Reshaping a minibinder for a bacterial flavodoxin-like protein

A tryptophan in a loop marks the site on this target, a bacterial flavodoxin-like domain-containing protein. Other aromatic side chains and several polar groups complete the surface offered to a helical minibinder of 83 residues. All structures and effects on binding described here come from computation, not experiment.

Target sequence: MKKKSKALDLELTSSSILIETGGKKMKKLLIIYYSWSNGNTERIAKMLQSETDSDILKIDTVVPYSGSYDDVVNQGQNEVQRGYEPEIKPLDINIADYDVIAVGTPTWWYTMAPAVKTFLHQQDFTGKTVVPFMTNGGWPGHVIKDMKAACKGANVVCDMQIQFDSTGGSNLETPQEQINEWIQSVKNLL

Starting binder: ERERRREIAAGLSEEERERILEALRRQAEELREEYKRRFAGASEEEQERLEQELGREMRAILDEGSDYDPEEGARLLAPFTQN

This is the structural model for those sequences.
């Protein structure tokens, strides 16, 4: 009885390995992003999700930004300058379940949004492939550099900068062709 | 001085306010283009210094714009705070 049980376990293990190596190894992509105001970063995240059919989650702060546009710009400057990491709402996902993590942020005062910094510092990216992308209005700053630094231990690849209009609007200025090439590069990771 | 600008703004027509904001927008655009040239070829340390300088100059333009129109004036910094 025990001999048959052990032989069956080995066959199941071999069949599982064969399925995984049968030329259809699928890597899982998770798209996580923060977006504020016009939703420009959300728009890019959804373009990527549409082409990859991937799980997608929005980062939200526990305390929402409120007040006038000027109030939020001033608060954002203060938070970035002092390295503040606002509390974010719990994410109903575990990045350990994914092979590739795409992380999207708008540009806030030359760097990533504070909520994205909170998210990145909460995670262990060891052994993960990370795809940082960011939206800007004409001054990309050092967003990608800062995101790479926050993802210590990660294999950071296929980073992307997407420019929208300089008036704070929703007009996409990066050519769609360049975005499509980026999306294809991300798909090649899968 | 900000209080003085706000008193003046209260007496402006919508068209006068829009003209002031457009002038400030041009000033901000010219400043950004100047700093783009200065950033070209700059070391990492020099770029950090230039960012601080640009931030201070842009803050002054923002404060003026916000005093005339709190909602639209703040959008002068959209290149740096774009979502």
């Amino acid at each position: 009885m025990k001999k048959k049980s052990k032989a069956l376990d080995l066959e199941l293990t071999s069949s599982s390995i064969l399925i995984e190596t049968g030329g259809k190894k699928m890597k899982k992509l998770l798209i996580i992003y923060y977006s504020w105001s016009n939703g420009n970063t959300e728009r890019i995240a959804k373009m990527l999700q549409s082409e990859t059919d991937s799980d997608i989650l929005k980062i939200d702060t526990v305390v929402p930004y409120s007040g006038s546009y000027d109030d939020v710009v001033n608060q954002g400057q203060n938070e970035v300058q002092r390295g503040y990491e606002p509390e974010i709402k719990p994410l109903d996902i575990n990045i350990a379940d994914y092979d590739v993590i795409a992380v999207g942020t708008p540009t806030w005062w030359y760097t990533m949004a504070p909520a994205v910094k909170t998210f990145l510092h909460q995670q262990d990216f060891t052994g993960k492939t990370v795809v940082p992308f960011m939206t800007n209005g004409g001054w990309p700053g050092h967003v990608i550099k800062d995101m790479k630094a926050a993802c210590k231990g990660a294999n950071v690849v296929c980073d992307m900068q997407i420019q929208f209009d300089s008036t704070g609007g929703s007009n996409l200025e990066t050519p769609q062709e360049q975005i499509n090439e980026w999306i294809q590069s991300v798909k090649n990771l899968l | 001085e900000r209080e003085r600008r706000r008193e003046i703004a209260a007496g402006l027509s919508e068209e006068e306010r829009e003209r002031i904001l457009e002038a400030l927008r041009r000033q901000a655009e010219e400043l950004r283009e100047e700093y783009k040239r200065r950033f070209a070829g700059a070391s990492e340390e020099e770029q950090e210094r230039l960012e601080q300088e640009l931030g201070r100059e842009m803050r002054a333009i923002l404060d003026e714009g916000s005093d005339y129109d709190p909602e639209e004036g703040a959008r002068l910094l959209a290149p740096f705070t774009q979502n």

That tryptophan, target Trp139, meets binder helices 2, 3 and 4, while the binder's tail, residues 81 to 83, lies near target Trp36 and Thr107. Each variant is made from, and compared with, the template, meaning the best design so far. Substitutions always refer to the binder.

What does Arg59→His + Arg75→Glu + Phe80→Gln, in helices 3 and 4, do to the starting design?

Result: Predicted affinity decreases, and the variant cannot be placed reliably. In the template, Arg59 hydrogen-bonds to target Asn74 and Gln77, and Arg75 rests against target Tyr69. Binder Phe80 pairs its backbone with target Trp109 and contacts target Tyr110 and Trp139. Losing arginine's reach or the aromatic ring could matter, but the effects cannot be separated.

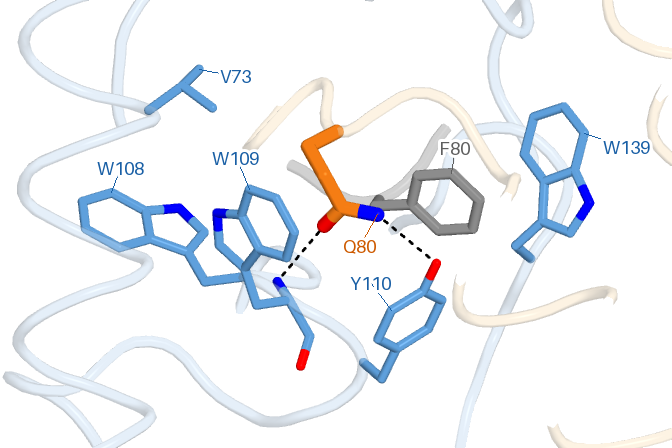
Phe80→Gln near target Trp109, Tyr110 and Trp139, with the old side chain gray, the new one orange and target residues blue. In every panel, a dashed line is a polar contact in that particular model; only those that persist from model to model count as bonds in the text.

How does Arg25→Lys + Glu29→Tyr + Phe80→Arg, in helices 2 and 4, compare?

Result: It scores below the template, with no dependable bound structure. Binder Arg25 and Glu29 only graze target Thr167 and Ser166, respectively. The likelier cause, though not isolated, is replacing Phe80 with a charged side chain among the target's rings.

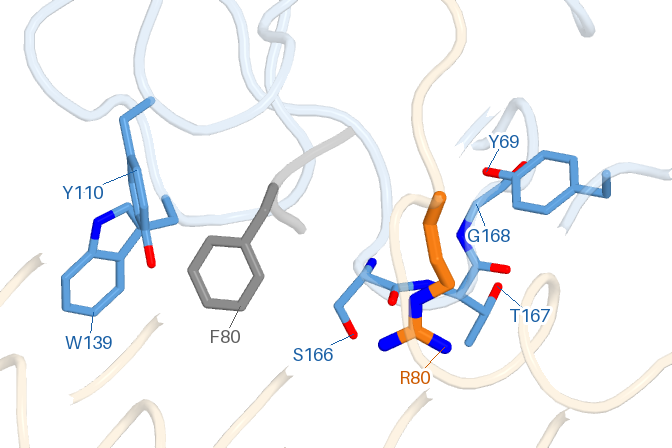
Phe80→Arg, overlaid on the template's pose, near target Tyr110, Trp139 and Ser166.

What follows from Leu54→Ala in helix 3?

Result: The substitution is predicted to be deleterious. Leu54 lies against target Trp139, and with alanine the binder's placement becomes uncertain. A methyl group is probably too short to cover the indole ring.

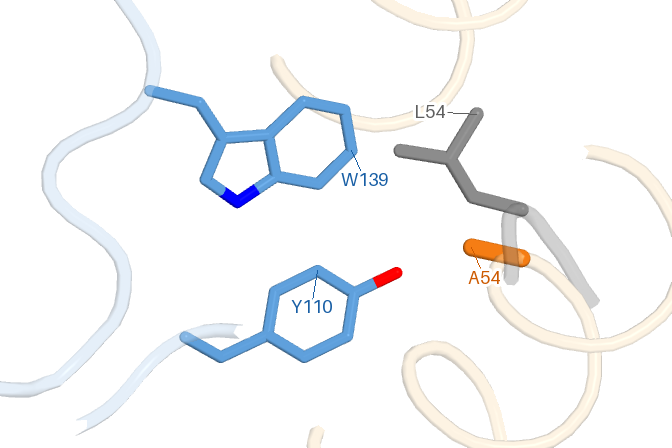
Leu54→Ala beside target Tyr110 and Trp139.

How does Glu51→Val, a turn earlier in that helix, fare?

Result: It is computed to be unfavorable, and no clear binding mode emerges. Glu51 hydrogen-bonds to target His142, lies against target Tyr110 and bonds to that tyrosine through its backbone. Short, branched valine plausibly lacks the reach and polarity this position uses.

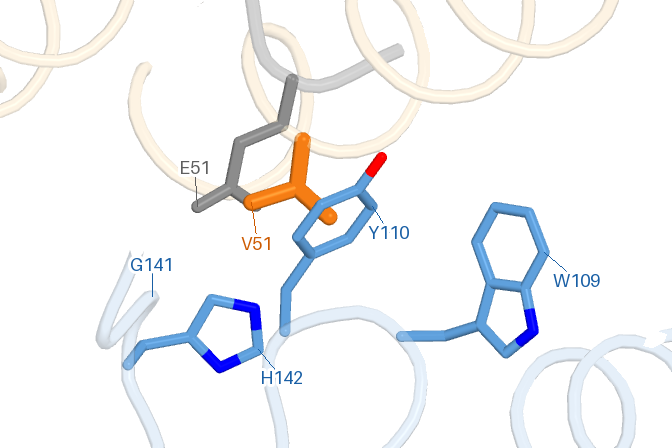
Glu51→Val near target Tyr110 and His142.

What is the effect of Glu71→Lys + Gln82→Glu + Asn83→Ser, in helix 4 and the tail?

Result: The combination is predicted to be neutral and is not kept. Binder position 71 has no lasting contact either way. Glu82 retains the backbone bond to target Thr107 and adds hydrogen bonds to target Asn40 and Thr135. Ser83 stays against target Trp36 but trades bonds to target Ser37 and Asn40 for bonds to Asn38 and Gly39. Gains and losses may cancel.

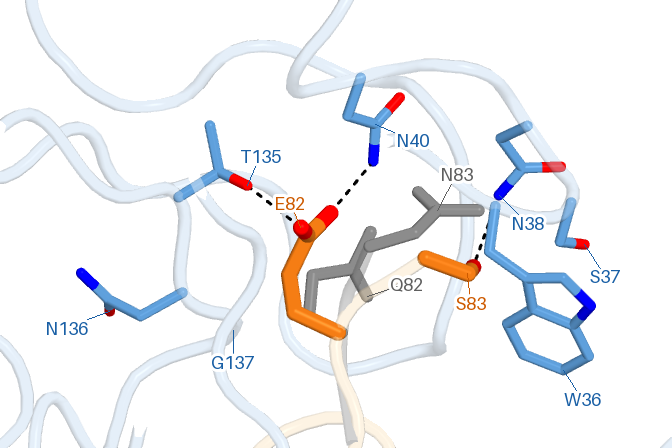
Gln82→Glu + Asn83→Ser among target Trp36, Asn38, Asn40 and Thr135.

What happens with Leu54→Phe?

Result: Predicted affinity falls. The variant has no trustworthy pose, so contacts cannot show why. Phenylalanine is hydrophobic too, but its flat ring may fit against target Trp139 less well than leucine does.

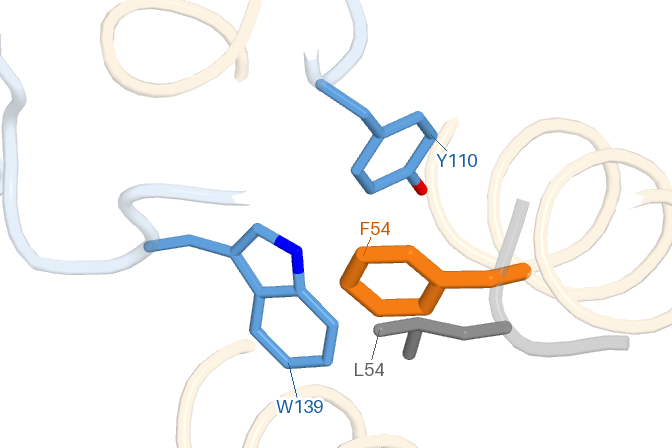
Leu54→Phe beside target Tyr110 and Trp139.

And with Leu54→Lys?

Result: This variant also scores below the template and lacks a well-defined placement. Lysine presumably brings a charge where leucine offers target Trp139 a compact, nonpolar surface.

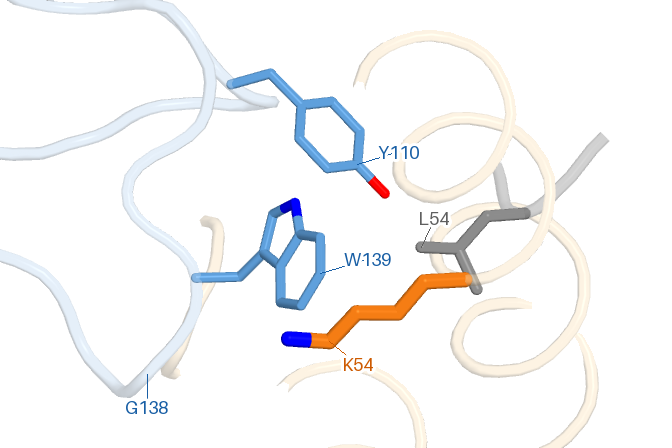
Leu54→Lys near target Tyr110, Gly138 and Trp139.

What does Thr81→Phe do in the tail?

Result: Predicted affinity increases, and this variant becomes the template. Threonine touches target Val73 and Trp109. Phenylalanine keeps those neighbors and also reaches target Trp36, Val72 and Trp108, apparently filling a hydrophobic pocket. Nearby, binder Pro79 gains a backbone hydrogen bond with target Trp139 and binder Arg75 bonds to the backbone of target Gly168, although binder Asn83 loses its bond to target Ser37.

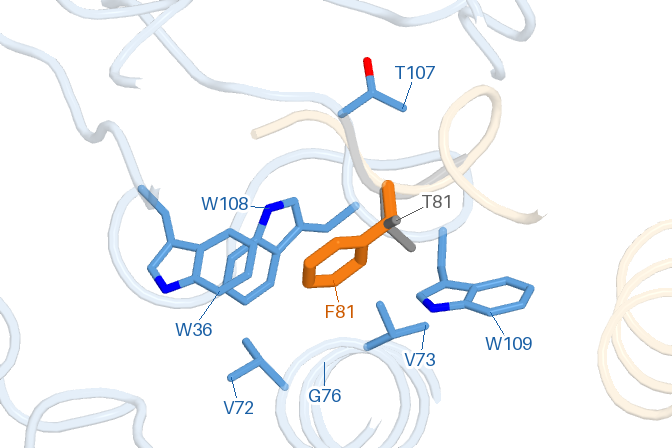
Thr81→Phe among target Trp36, Val72, Val73, Trp108 and Trp109.

How does Leu62→Lys in helix 3 compare?

Result: Predicted affinity increases greatly, and Lys62 is carried forward. Leucine hardly reaches target Asp70, whereas lysine forms a salt bridge with it. A long, positive side chain appears to suit this carboxylate, outweighing a lost backbone bond from binder Phe81 to target Tyr69.

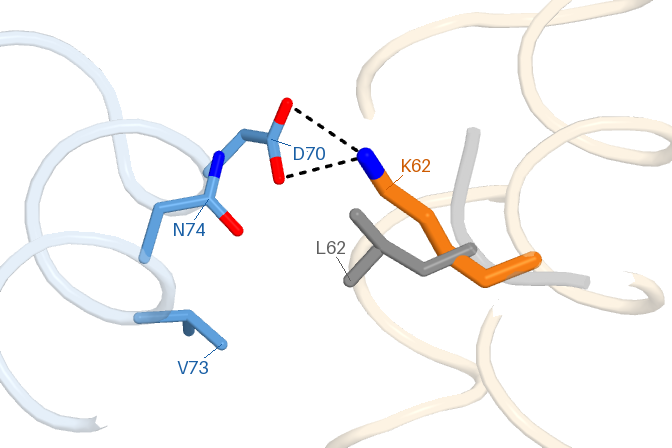
Leu62→Lys near target Asp70, Val73 and Asn74.

What comes of adding a hydroxyl through Phe81→Tyr?

Result: The change is computed to be unfavorable, so Phe81 stays. Tyrosine hydrogen-bonds to the backbone of target Val72 but loses contact with target Trp36 and Trp109. Target Asn74 also switches partners, from binder Arg59 to Lys62. The new bonds probably do not repay the lost packing and the cost of burying a polar group.

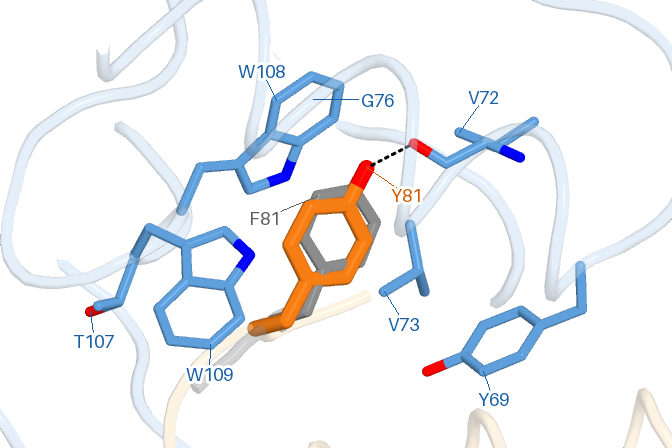
Phe81→Tyr among target Val72, Val73, Trp108 and Trp109.

How does Phe39→Met + Gly55→Ser + Gln82→Asp, spanning helix 2, helix 3 and the tail, fare?

Result: It is predicted to be beneficial, and all three substitutions enter the template. Met39 takes over the contact with target Trp139. Ser55 hydrogen-bonds to target Tyr110, which glycine only brushes in the preceding template. Asp82 keeps its backbone bonds to target Thr107 and Trp108, and exchanges bonds to the backbone of target Asn136 and Gly137 for bonds to Asn40 and Thr135. Better polar pairing may explain the gain, but no single substitution can be credited.

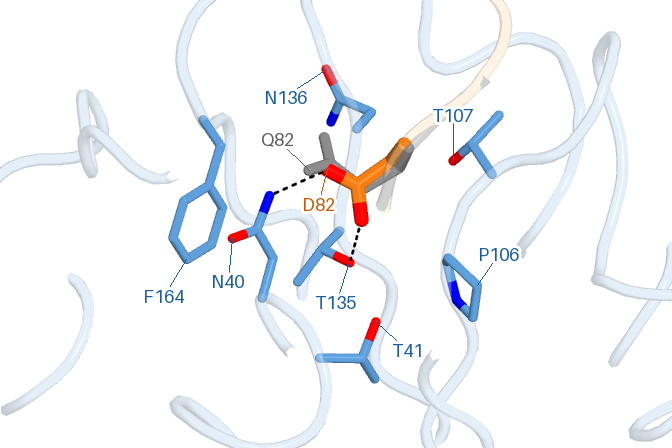
Gln82→Asp near target Asn40, Thr107, Thr135 and Asn136.

What is the effect of Ser55→Thr in helix 3?

Result: Predicted affinity is about unchanged, and serine is retained. Threonine preserves the hydrogen bond to target Tyr110 and adds contact with target Trp109, while binder Glu51 loses its backbone bond to that tyrosine. Either small hydroxyl side chain seems to serve.

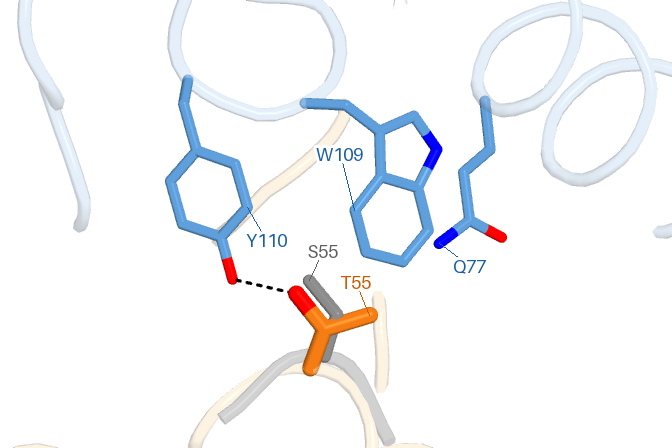
Ser55→Thr near target Gln77, Trp109 and Tyr110.

What does Leu54→Trp do in this template?

Result: It is predicted to be deleterious. Tryptophan touches target Tyr110 as well as Trp139, but binder Arg32 loses contact with Trp139. Binder Pro79 loses both its backbone bond to that residue and its contact with target Ser166. The bulky ring seems to displace its neighbors, consistent with leucine outscoring alanine, phenylalanine and lysine through its combination of size and nonpolar character.

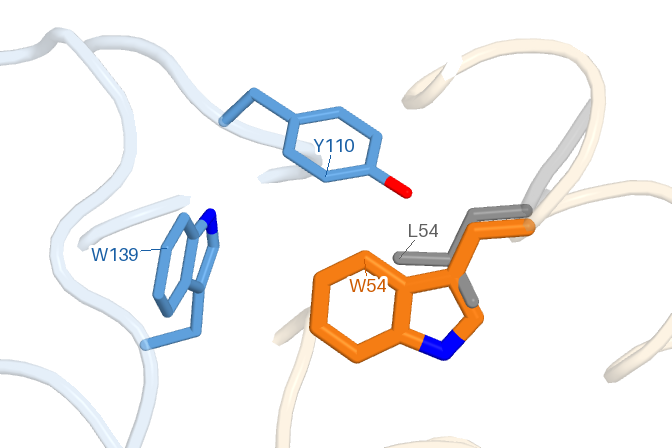
Leu54→Trp beside target Tyr110 and Trp139.

What follows from Met39→Leu + Arg75→Trp + Leu77→Phe, in helices 2 and 4?

Result: The variant scores below the template. Leu39 still meets target Trp139, and Phe77 still meets target Val73 and Trp109. Trp75, however, settles against target Thr167, giving up arginine's contact with target Tyr69 and its bond to the Gly168 backbone. That loss is a plausible cause, though it is not tested alone.

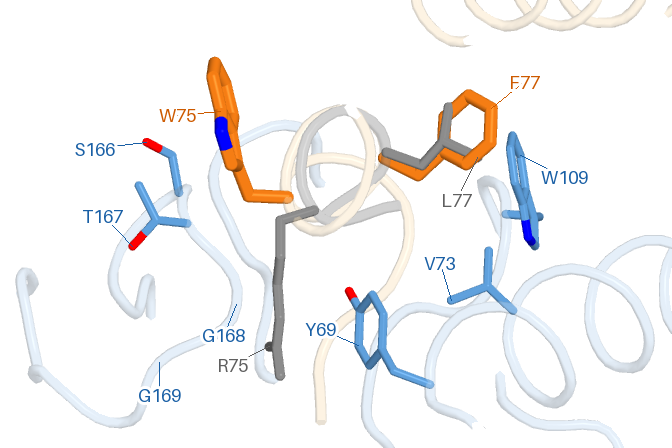
Arg75→Trp + Leu77→Phe near target Tyr69, Val73, Trp109, Thr167 and Gly168.

How does Glu51→His in helix 3 compare?

Result: It is predicted to be neutral, so Glu51 remains. Histidine keeps the packing and backbone bond with target Tyr110, and replaces the hydrogen bond to target His142 with bonding and packing to target Trp139. Unlike valine, it seems to have enough reach and polarity to stand in for glutamate.

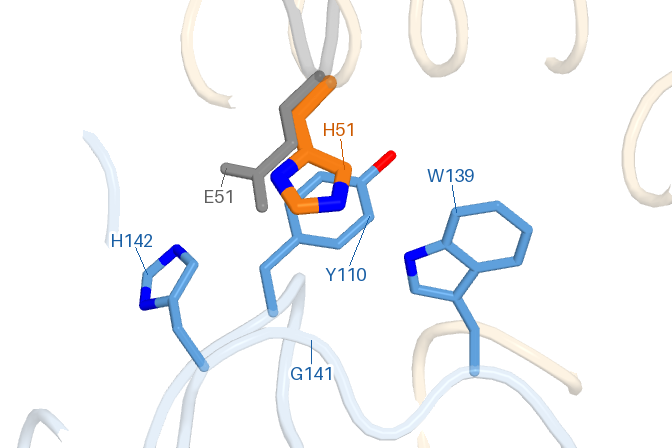
Glu51→His near target Tyr110, Trp139 and His142.

The best design overall carries Phe39→Met + Gly55→Ser + Leu62→Lys + Thr81→Phe + Gln82→Asp. It scores far above the starting binder, and its interface is predicted with confidence.

Final binder: ERERRREIAAGLSEEERERILEALRRQAEELREEYKRRMAGASEEEQERLEQELSREMRAIKDEGSDYDPEEGARLLAPFFDN

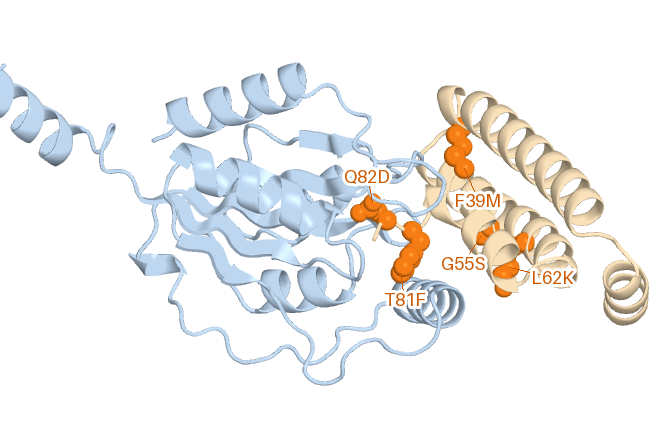
The final complex, with the target pale blue, the binder pale orange and side chains that differ from the start as orange spheres.

The predictions favor a binder that surrounds target Trp139 without crowding it, using Arg32, Lys36, Met39, Leu54 and Phe80. They also favor phenylalanine at binder position 81, in the pocket lined by target Trp36, Val72, Val73 and Trp108, and especially lysine at 62, opposite target Asp70.

Polar contacts complete the modelled interface. Beside target Tyr110, the binder scores best with glutamate or histidine at 51 and serine or threonine at 55. Binder Asp82 bonds to target Asn40 and Thr135, while the backbone at 79, 80 and 82 pairs with the target's. Support for binder Met39, Arg59, Arg75, Phe80, Asp82 and a hydroxyl at 55 comes only from combined substitutions. The predictions argue against shrinking, enlarging or charging binder Leu54, placing valine at 51, or adding a hydroxyl to Phe81.